User: How can a nanobody grip a surface where nonpolar side chains lie among charged and polar ones, across both helix and strand? The target is a eukaryotic ribosomal protein/NADH dehydrogenase domain-containing protein.

Target sequence: MSFAKAFSPALREIRILCSQTGPASAGTRQFIQNNYLTIKQHNPDLPVLIREATGTPARVFARFEKGQEKHVELENVPAKDVESQILKLLQA

Starting nanobody: QLQLVESGGGLVQAGGSMRLSCAASGSISFYRMGWHRQAPGKQRELVAAILGDGTRYDDSVKGRFTISRDNTKNTVYLQMNSLKVEDTAVYYCARKSIFESDPRVYWGQGTQVTVSS

Computed backbone of the complex, before any changes:
């Protein structure tokens, strides 16, 4: 199943926090580079917000209906593991 | 200061092909690169975008246009096939950060594409 098509129907917003530079966010930046446009193409109405997080660890927040929000910590997570952790988050 | 220089435009017959190039004076590796166009009397519109290996196209050009990049040359390309008269426009290369805190878009000077019937 395609990554961009496996999201929970209750998902309302994705926020991705990472730094533009440095090794701790490299996996998250690679995830963005590989997946951002595809996510927007398949989910045109889903907000995907990418924020510079100077001094803050890399992480992704998912907001769902009824005010529920979950997150995953991605600081120093290698690129190969970032996608699966984000997918697990977004399928809830 | 970042410079974007488009080339490859000109006159082409309908049904023909043309390839545009956009050379950047700096890295394009972690930026959304794109082609926009502006026909006389119309607003500038997105044609195609590329980020990493991901691409996005306006519906009017899907299947006819292909965006690609060469990070070693800091260059983005637009291959345009099956050209139509309505594709006539000035085509602009753009570079944009994907971070919402940086809303700036850097534009090239543009290159004219004219499709004759």
């Amino acid at each position: 199943m395609s990554f961009a098509k496996a999201f929970s129907p209750a998902l309302r917003e994705i926020r991705i926090l990472c730094s533009q530079t440095g090794p701790a966010s490299a996996g998250t930046r690679q995830f963005i580079q590989n997946n951002y446009l595809t996510i927007k193409q398949h989910n045109p109405d889903l907000p995907v917000l990418i924020r510079e997080a100077t001094g803050t660890p890399a992480r992704v927040f998912a907001r769902f209906e009824k005010g529920q929000e979950k997150h995953v910590e991605l600081e120093n997570v290698p690129a190969k593991d970032v996608e699966s952790q984000i997918l697990k988050l977004l399928q809830a | 200061q970042l410079q974007l220089v488009e080339s490859g435009g000109g006159l082409v017959q309908a049904g023909g092909s043309m390839r545009l190039s956009c050379a950047a004076s700096g890295s394009i590796s972690f930026y959304r690169m794109g082609w926009h166009r502006q026909a006389p009397g119309k607003q500038r519109e997105l044609v195609a975008a590329i980020l990493g290996d991901g691409t996005r196209y306006d519906d009017s050009v899907k299947g006819r246009f292909t965006i690609s990049r060469d990070n070693t040359k800091n260059t983005v390309y637009l291959q345009m096939n099956s050209l139509k008269v309505e594709d006539t426009a000035v085509y602009y290369c753009a570079r944009k950060s994907i971070f919402e805190s940086d809303p700036r878009v850097y534009w090239g000077q543009g290159t004219q594409v004219t499709v004759s019937s």

Reply: It has to cover the nonpolar patches while leaving polar groups with partners or access to water. Nothing here is measured in an experiment: structures and binding effects alike are computed.

Numbering runs sequentially along each chain. In the binder's first recognition loop, CDR1, Phe30 lies against target Arg29 and Gln33. In CDR2, Leu51 rests on the target's helical Gln33, Tyr36 and Leu37. In CDR3, Ile98 and Phe99 meet target Ile50 and nearby residues, while Glu100 pairs with target Arg51.

User: What does F30T do in CDR1?

Reply: Computed binding goes up. Binder Thr30 gives up the ring's packing against target Arg29 and Gln33 and only grazes Gln33, while binder Tyr57 gains a backbone hydrogen bond to target Gln41. Removing bulk may let the nanobody settle differently. This variant becomes the parent sequence.

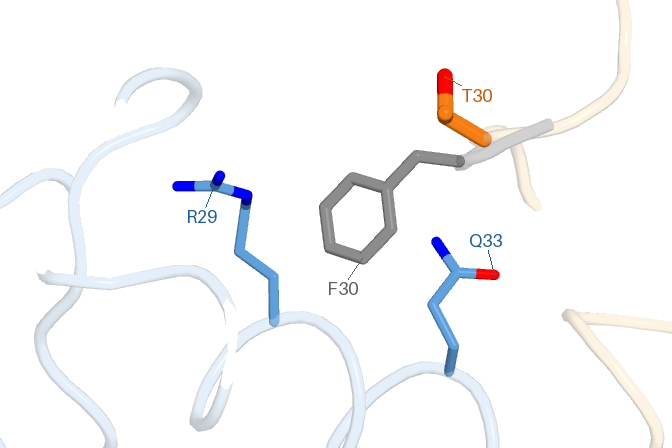
F30T beside target Arg29 and Gln33, with the old side chain gray, the new one orange and target residues blue. These views use one predicted model apiece and draw its polar contacts as dashes; the text goes by what most predictions agree on, which may be fewer bonds.

User: What about R56T in CDR2?

Reply: It is predicted to be strongly deleterious. Binder Arg56 lightly brushes target Leu37, Lys40, Gln41 and Pro44, whereas the threonine variant cannot be placed reliably on the target. A short, branched side chain may lack the reach this position needs.

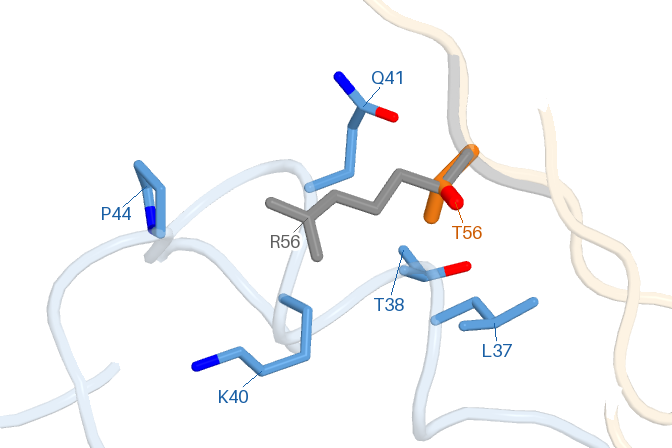
R56T laid onto the parent's pose, near target Leu37, Thr38, Lys40, Gln41 and Pro44.

User: And R56E at the same position?

Reply: Computed binding goes down, so binder Arg56 stays. Glutamate keeps faint contact with target Leu37 and Gln41 but not Lys40 or Pro44, and binder Tyr57 loses its backbone hydrogen bond. Despite their opposite charges, the glutamate forms no salt bridge with target Lys40.

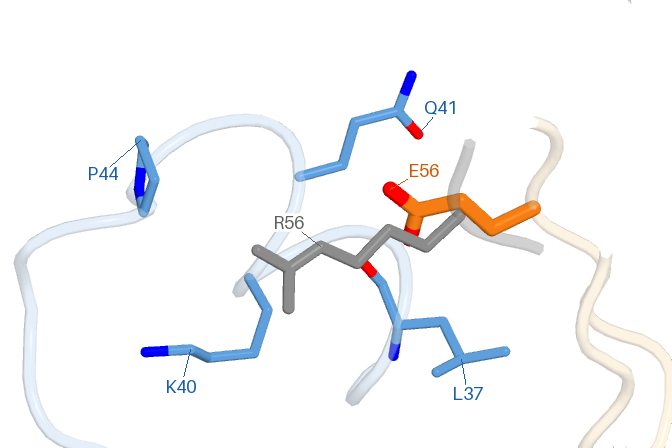
R56E with target Leu37, Lys40, Gln41 and Pro44.

User: How does E100S fare in CDR3?

Reply: It is predicted to destabilize the complex. Binder Ser100 keeps the backbone-to-backbone hydrogen bond with target Ile50 and adds another bond to that backbone, but loses glutamate's packing and salt bridge with target Arg51. The added bond apparently cannot repay that loss.

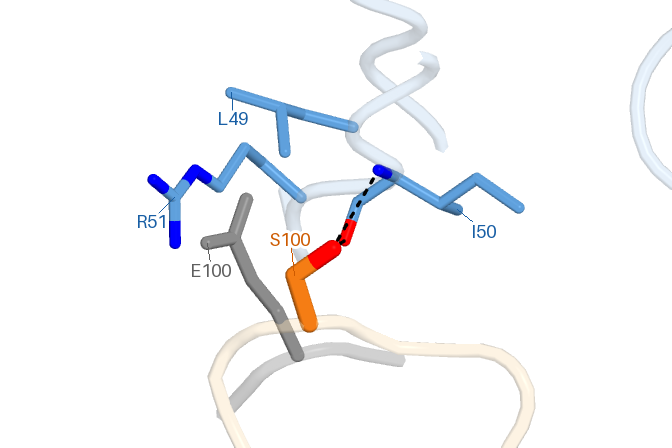
E100S with target Leu49, Ile50 and Arg51.

User: What happens with Y57L+S101H?

Reply: Computed binding drops sharply. In the parent sequence, Tyr57 in CDR2 bonds through its backbone to target Gln41, and Ser101 in CDR3 skims target Gln20 and Glu52. The variant has no dependable bound arrangement, and neither swap can be singled out.

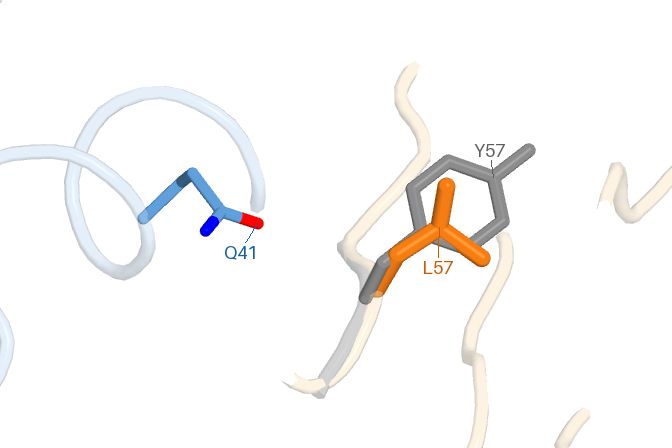
Y57L laid onto the parent's pose, beside target Gln41.

User: What about Y57H alone?

Reply: It is predicted to be neutral, and the parent sequence is unchanged. Binder His57 makes only slight contact with target Gln41, without the hydrogen bond. That suggests the bond alone does not explain the predicted gain from F30T.

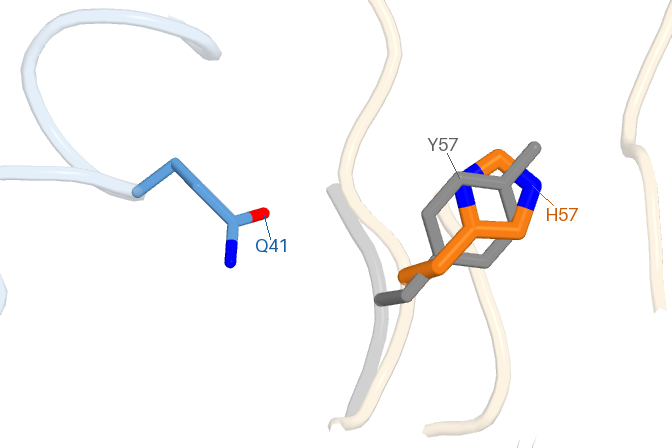
Y57H beside target Gln41.

User: What does E100I do?

Reply: The swap is predicted to destabilize the complex greatly. No reliable binding geometry emerges to compare with binder Glu100's hold on target Ile50 and Arg51. Isoleucine cannot form the salt bridge, and its branching close to the backbone may also fit poorly here.

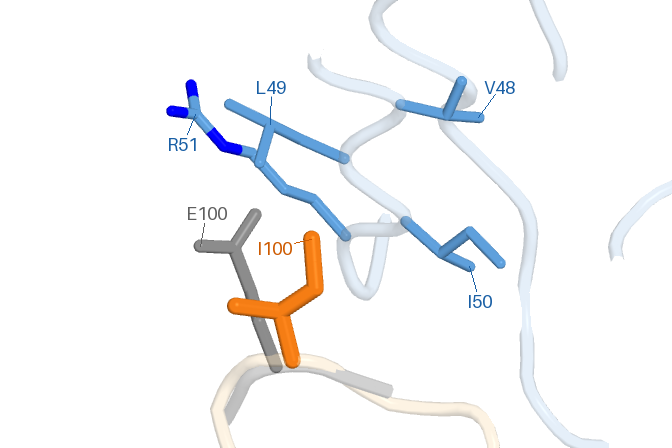
E100I laid onto the parent's pose, near target Val48, Leu49, Ile50 and Arg51.

User: And A49F in CDR2?

Reply: Computed binding falls steeply. Binder Ala49 just reaches target Leu37, and with phenylalanine the nanobody's placement becomes uncertain. There may be room for a methyl group here but not a ring.

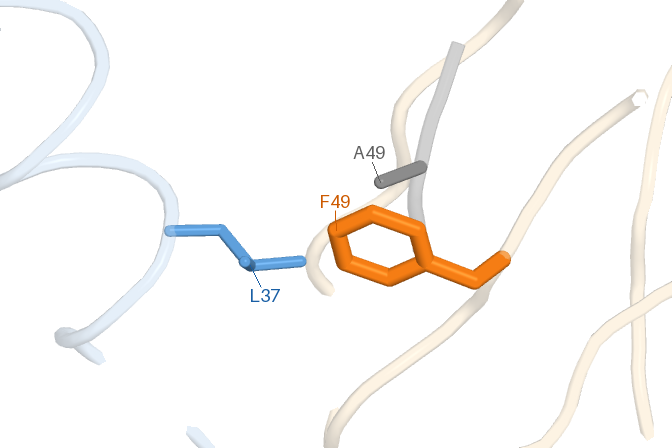
A49F beside target Leu37.

User: How about S29D+F99D?

Reply: The pair is predicted to be highly deleterious, with no trustworthy model of the complex. Binder Ser29 in CDR1 only grazes target Gln33, but Phe99 in CDR3 nestles against target Cys18, Gln20, Ile50, Arg51 and Glu52. Replacing that ring with a carboxylate near target Glu52 is a plausible cause, though the pair does not isolate it.

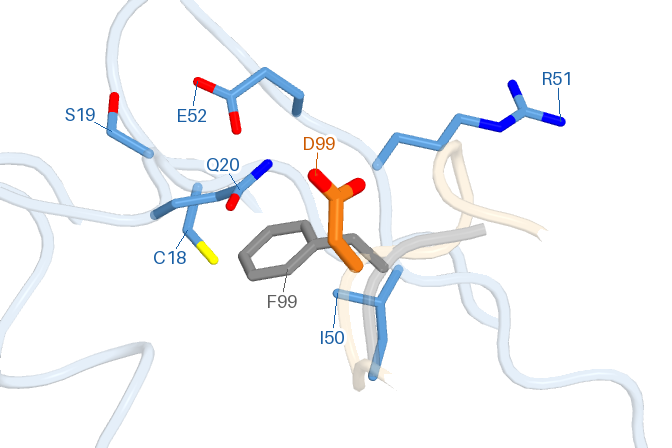
F99D laid onto the parent's pose, among target Cys18, Ser19, Gln20, Ile50, Arg51 and Glu52.

User: What comes of T30G+R32I, both in CDR1?

Reply: Together they are predicted to stabilize the complex, and both enter the parent sequence. Binder Gly30, like threonine, hardly meets target Gln33. Binder Arg32 only brushes target Leu37, whereas its isoleucine replacement sits against target Tyr36, a good partner for a nonpolar side chain.

Packing also appears between binder Ala49 and target Leu37, binder Leu51 and target Ile32, and binder Arg56 and target Gln41. This suggests a closer fit along the helix, to which either swap may contribute.

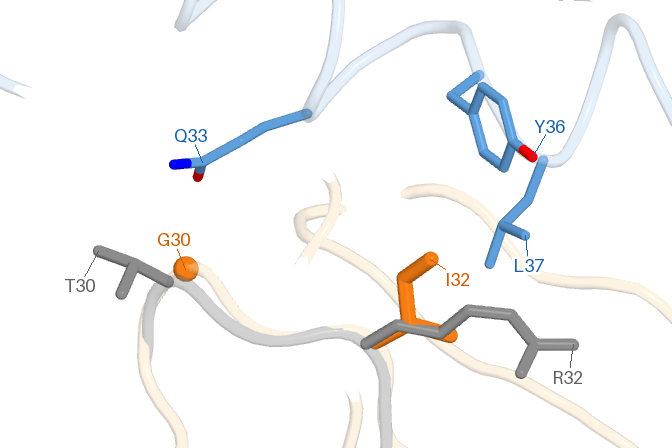
T30G+R32I with target Gln33, Tyr36 and Leu37.

User: What does G52S+Y57H do in CDR2?

Reply: Computed binding stays about level, so neither swap is kept. Binder Ser52 presses against target Gln33, which glycine scarcely reaches, and binder His57 retains the backbone bond to target Gln41. The extra contact brings no evident net gain.

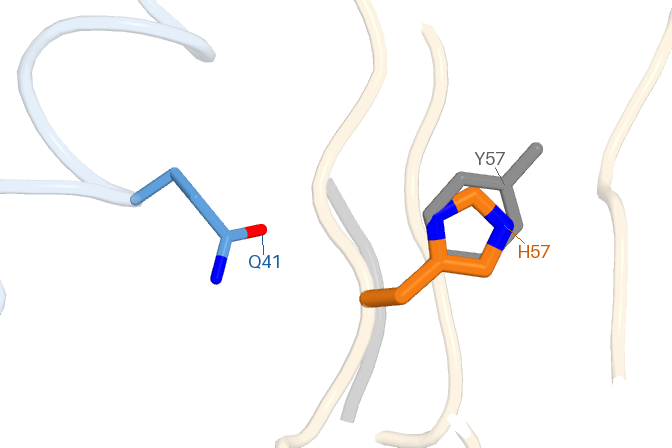
Y57H from this pair, beside target Gln41.

User: And D53S+E100W?

Reply: This variant is predicted to be neutral and is not carried forward. In CDR2, binder position 53 trades a glancing contact with target Gln33 for a hydrogen bond to target Asn34. Binder Trp100 loses the salt bridge to target Arg51, but keeps the backbone bond with target Ile50 and leans on target Leu49. Either new contact might offset the lost charge pair.

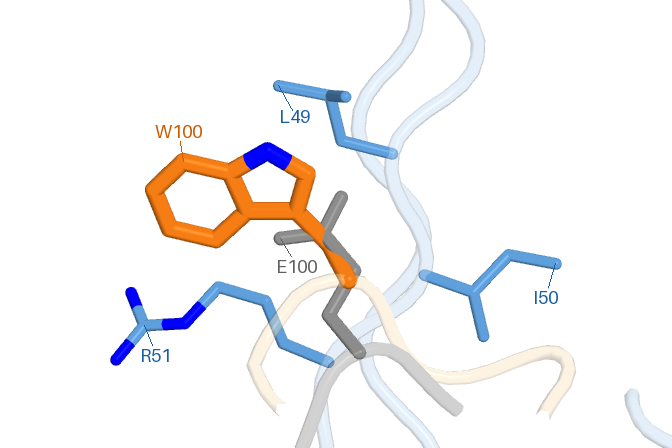
E100W with target Leu49, Ile50 and Arg51.

User: How does F99M compare?

Reply: Computed binding goes down. Binder Met99 still lies against target Ile50 and Glu52 but loses the packing with target Cys18, Gln20 and Arg51. Binder Leu51 also loses its packing with target Ile32. A flexible nonpolar chain seems unable to replace the ring's broad face.

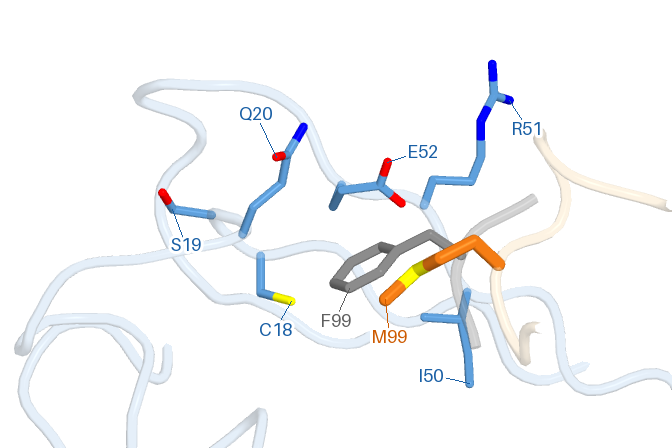
F99M among target Cys18, Ser19, Gln20, Ile50, Arg51 and Glu52.

User: What about I50V+Y57H in CDR2?

Reply: The predicted effect is neutral, and the parent sequence stands. Binder position 50 only skims target Leu37 with either side chain, and binder His57 keeps the bond to target Gln41, which uses the binder's backbone and need not depend on tyrosine.

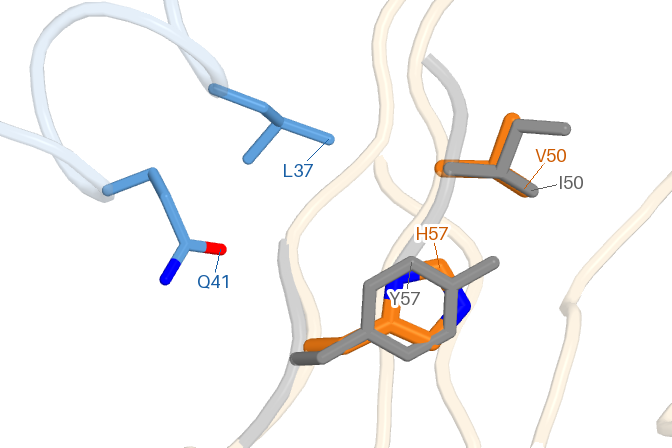
I50V+Y57H with target Leu37 and Gln41.

User: What happens with G30N+G52Y?

Reply: The pair is predicted to destabilize the complex severely. Both binder glycines lie at the fringe of target Gln33, and the variant finds no convincing placement. Tyrosine may crowd the helix, or losing a glycine may strain a loop, but the contacts do not settle the cause.

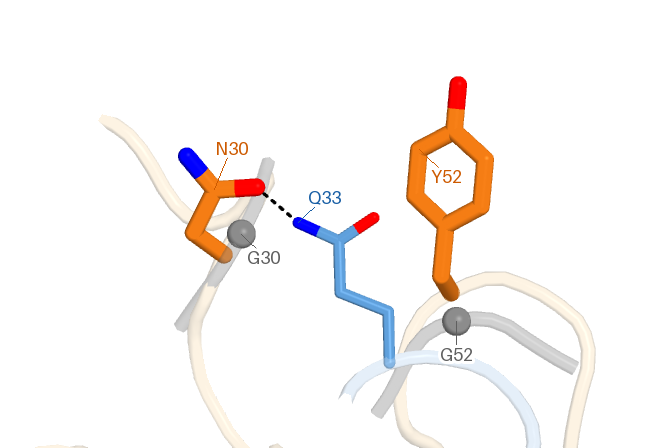
G30N+G52Y beside target Gln33.

User: And R56W?

Reply: It is predicted to be beneficial and joins the parent sequence. Binder Arg56 by now rests against target Leu37, Lys40 and Gln41, while tryptophan keeps Leu37 and Gln41, so the contacts alone do not explain the gain. Its broad ring may cover the leucine better while removing a positive charge near the lysine. A preference for reach and nonpolar surface would also fit the threonine and glutamate results.

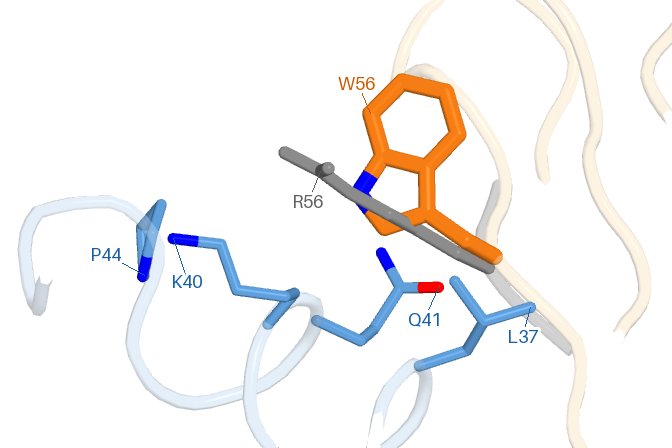
R56W with target Leu37, Lys40, Gln41 and Pro44.

User: Which design ranks best overall?

Reply: The one carrying F30G+R32I+R56W relative to the start. Its computed binding is far better than the starting nanobody's, with moderate confidence in the modelled interface.

Final sequence: QLQLVESGGGLVQAGGSMRLSCAASGSISGYIMGWHRQAPGKQRELVAAILGDGTWYDDSVKGRFTISRDNTKNTVYLQMNSLKVEDTAVYYCARKSIFESDPRVYWGQGTQVTVSS

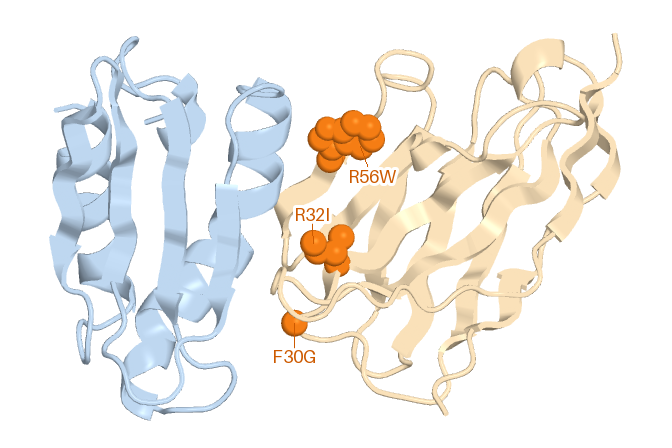
The whole final complex, with the target pale blue, the binder pale orange and side chains that differ from the start as orange spheres.

User: What does this target want from a binder?

Reply: Along the target helix, the predictions favor nonpolar cover: binder Ile32 on target Tyr36, binder Leu51 across target Ile32, Gln33, Tyr36 and Leu37, and a large ring at binder position 56 against target Leu37 and Gln41. They favor small residues at binder positions 30 and 49, while binder position 57 accepts tyrosine or histidine beside target Gln41.

Toward the strands, binder Ile98 spans target Ile32 and Ile50, though neither it nor binder Leu51 is varied. The predictions favor an aromatic ring at binder position 99, and a glutamate at 100 that bonds to the backbone of target Ile50 and pairs with target Arg51. Tryptophan there is tolerated alongside D53S.

In the binder, they argue against bulk at 49, threonine or glutamate at 56, methionine at 99, and serine or isoleucine at 100. They also disfavor Y57L+S101H, S29D+F99D and G30N+G52Y, each judged only as a pair.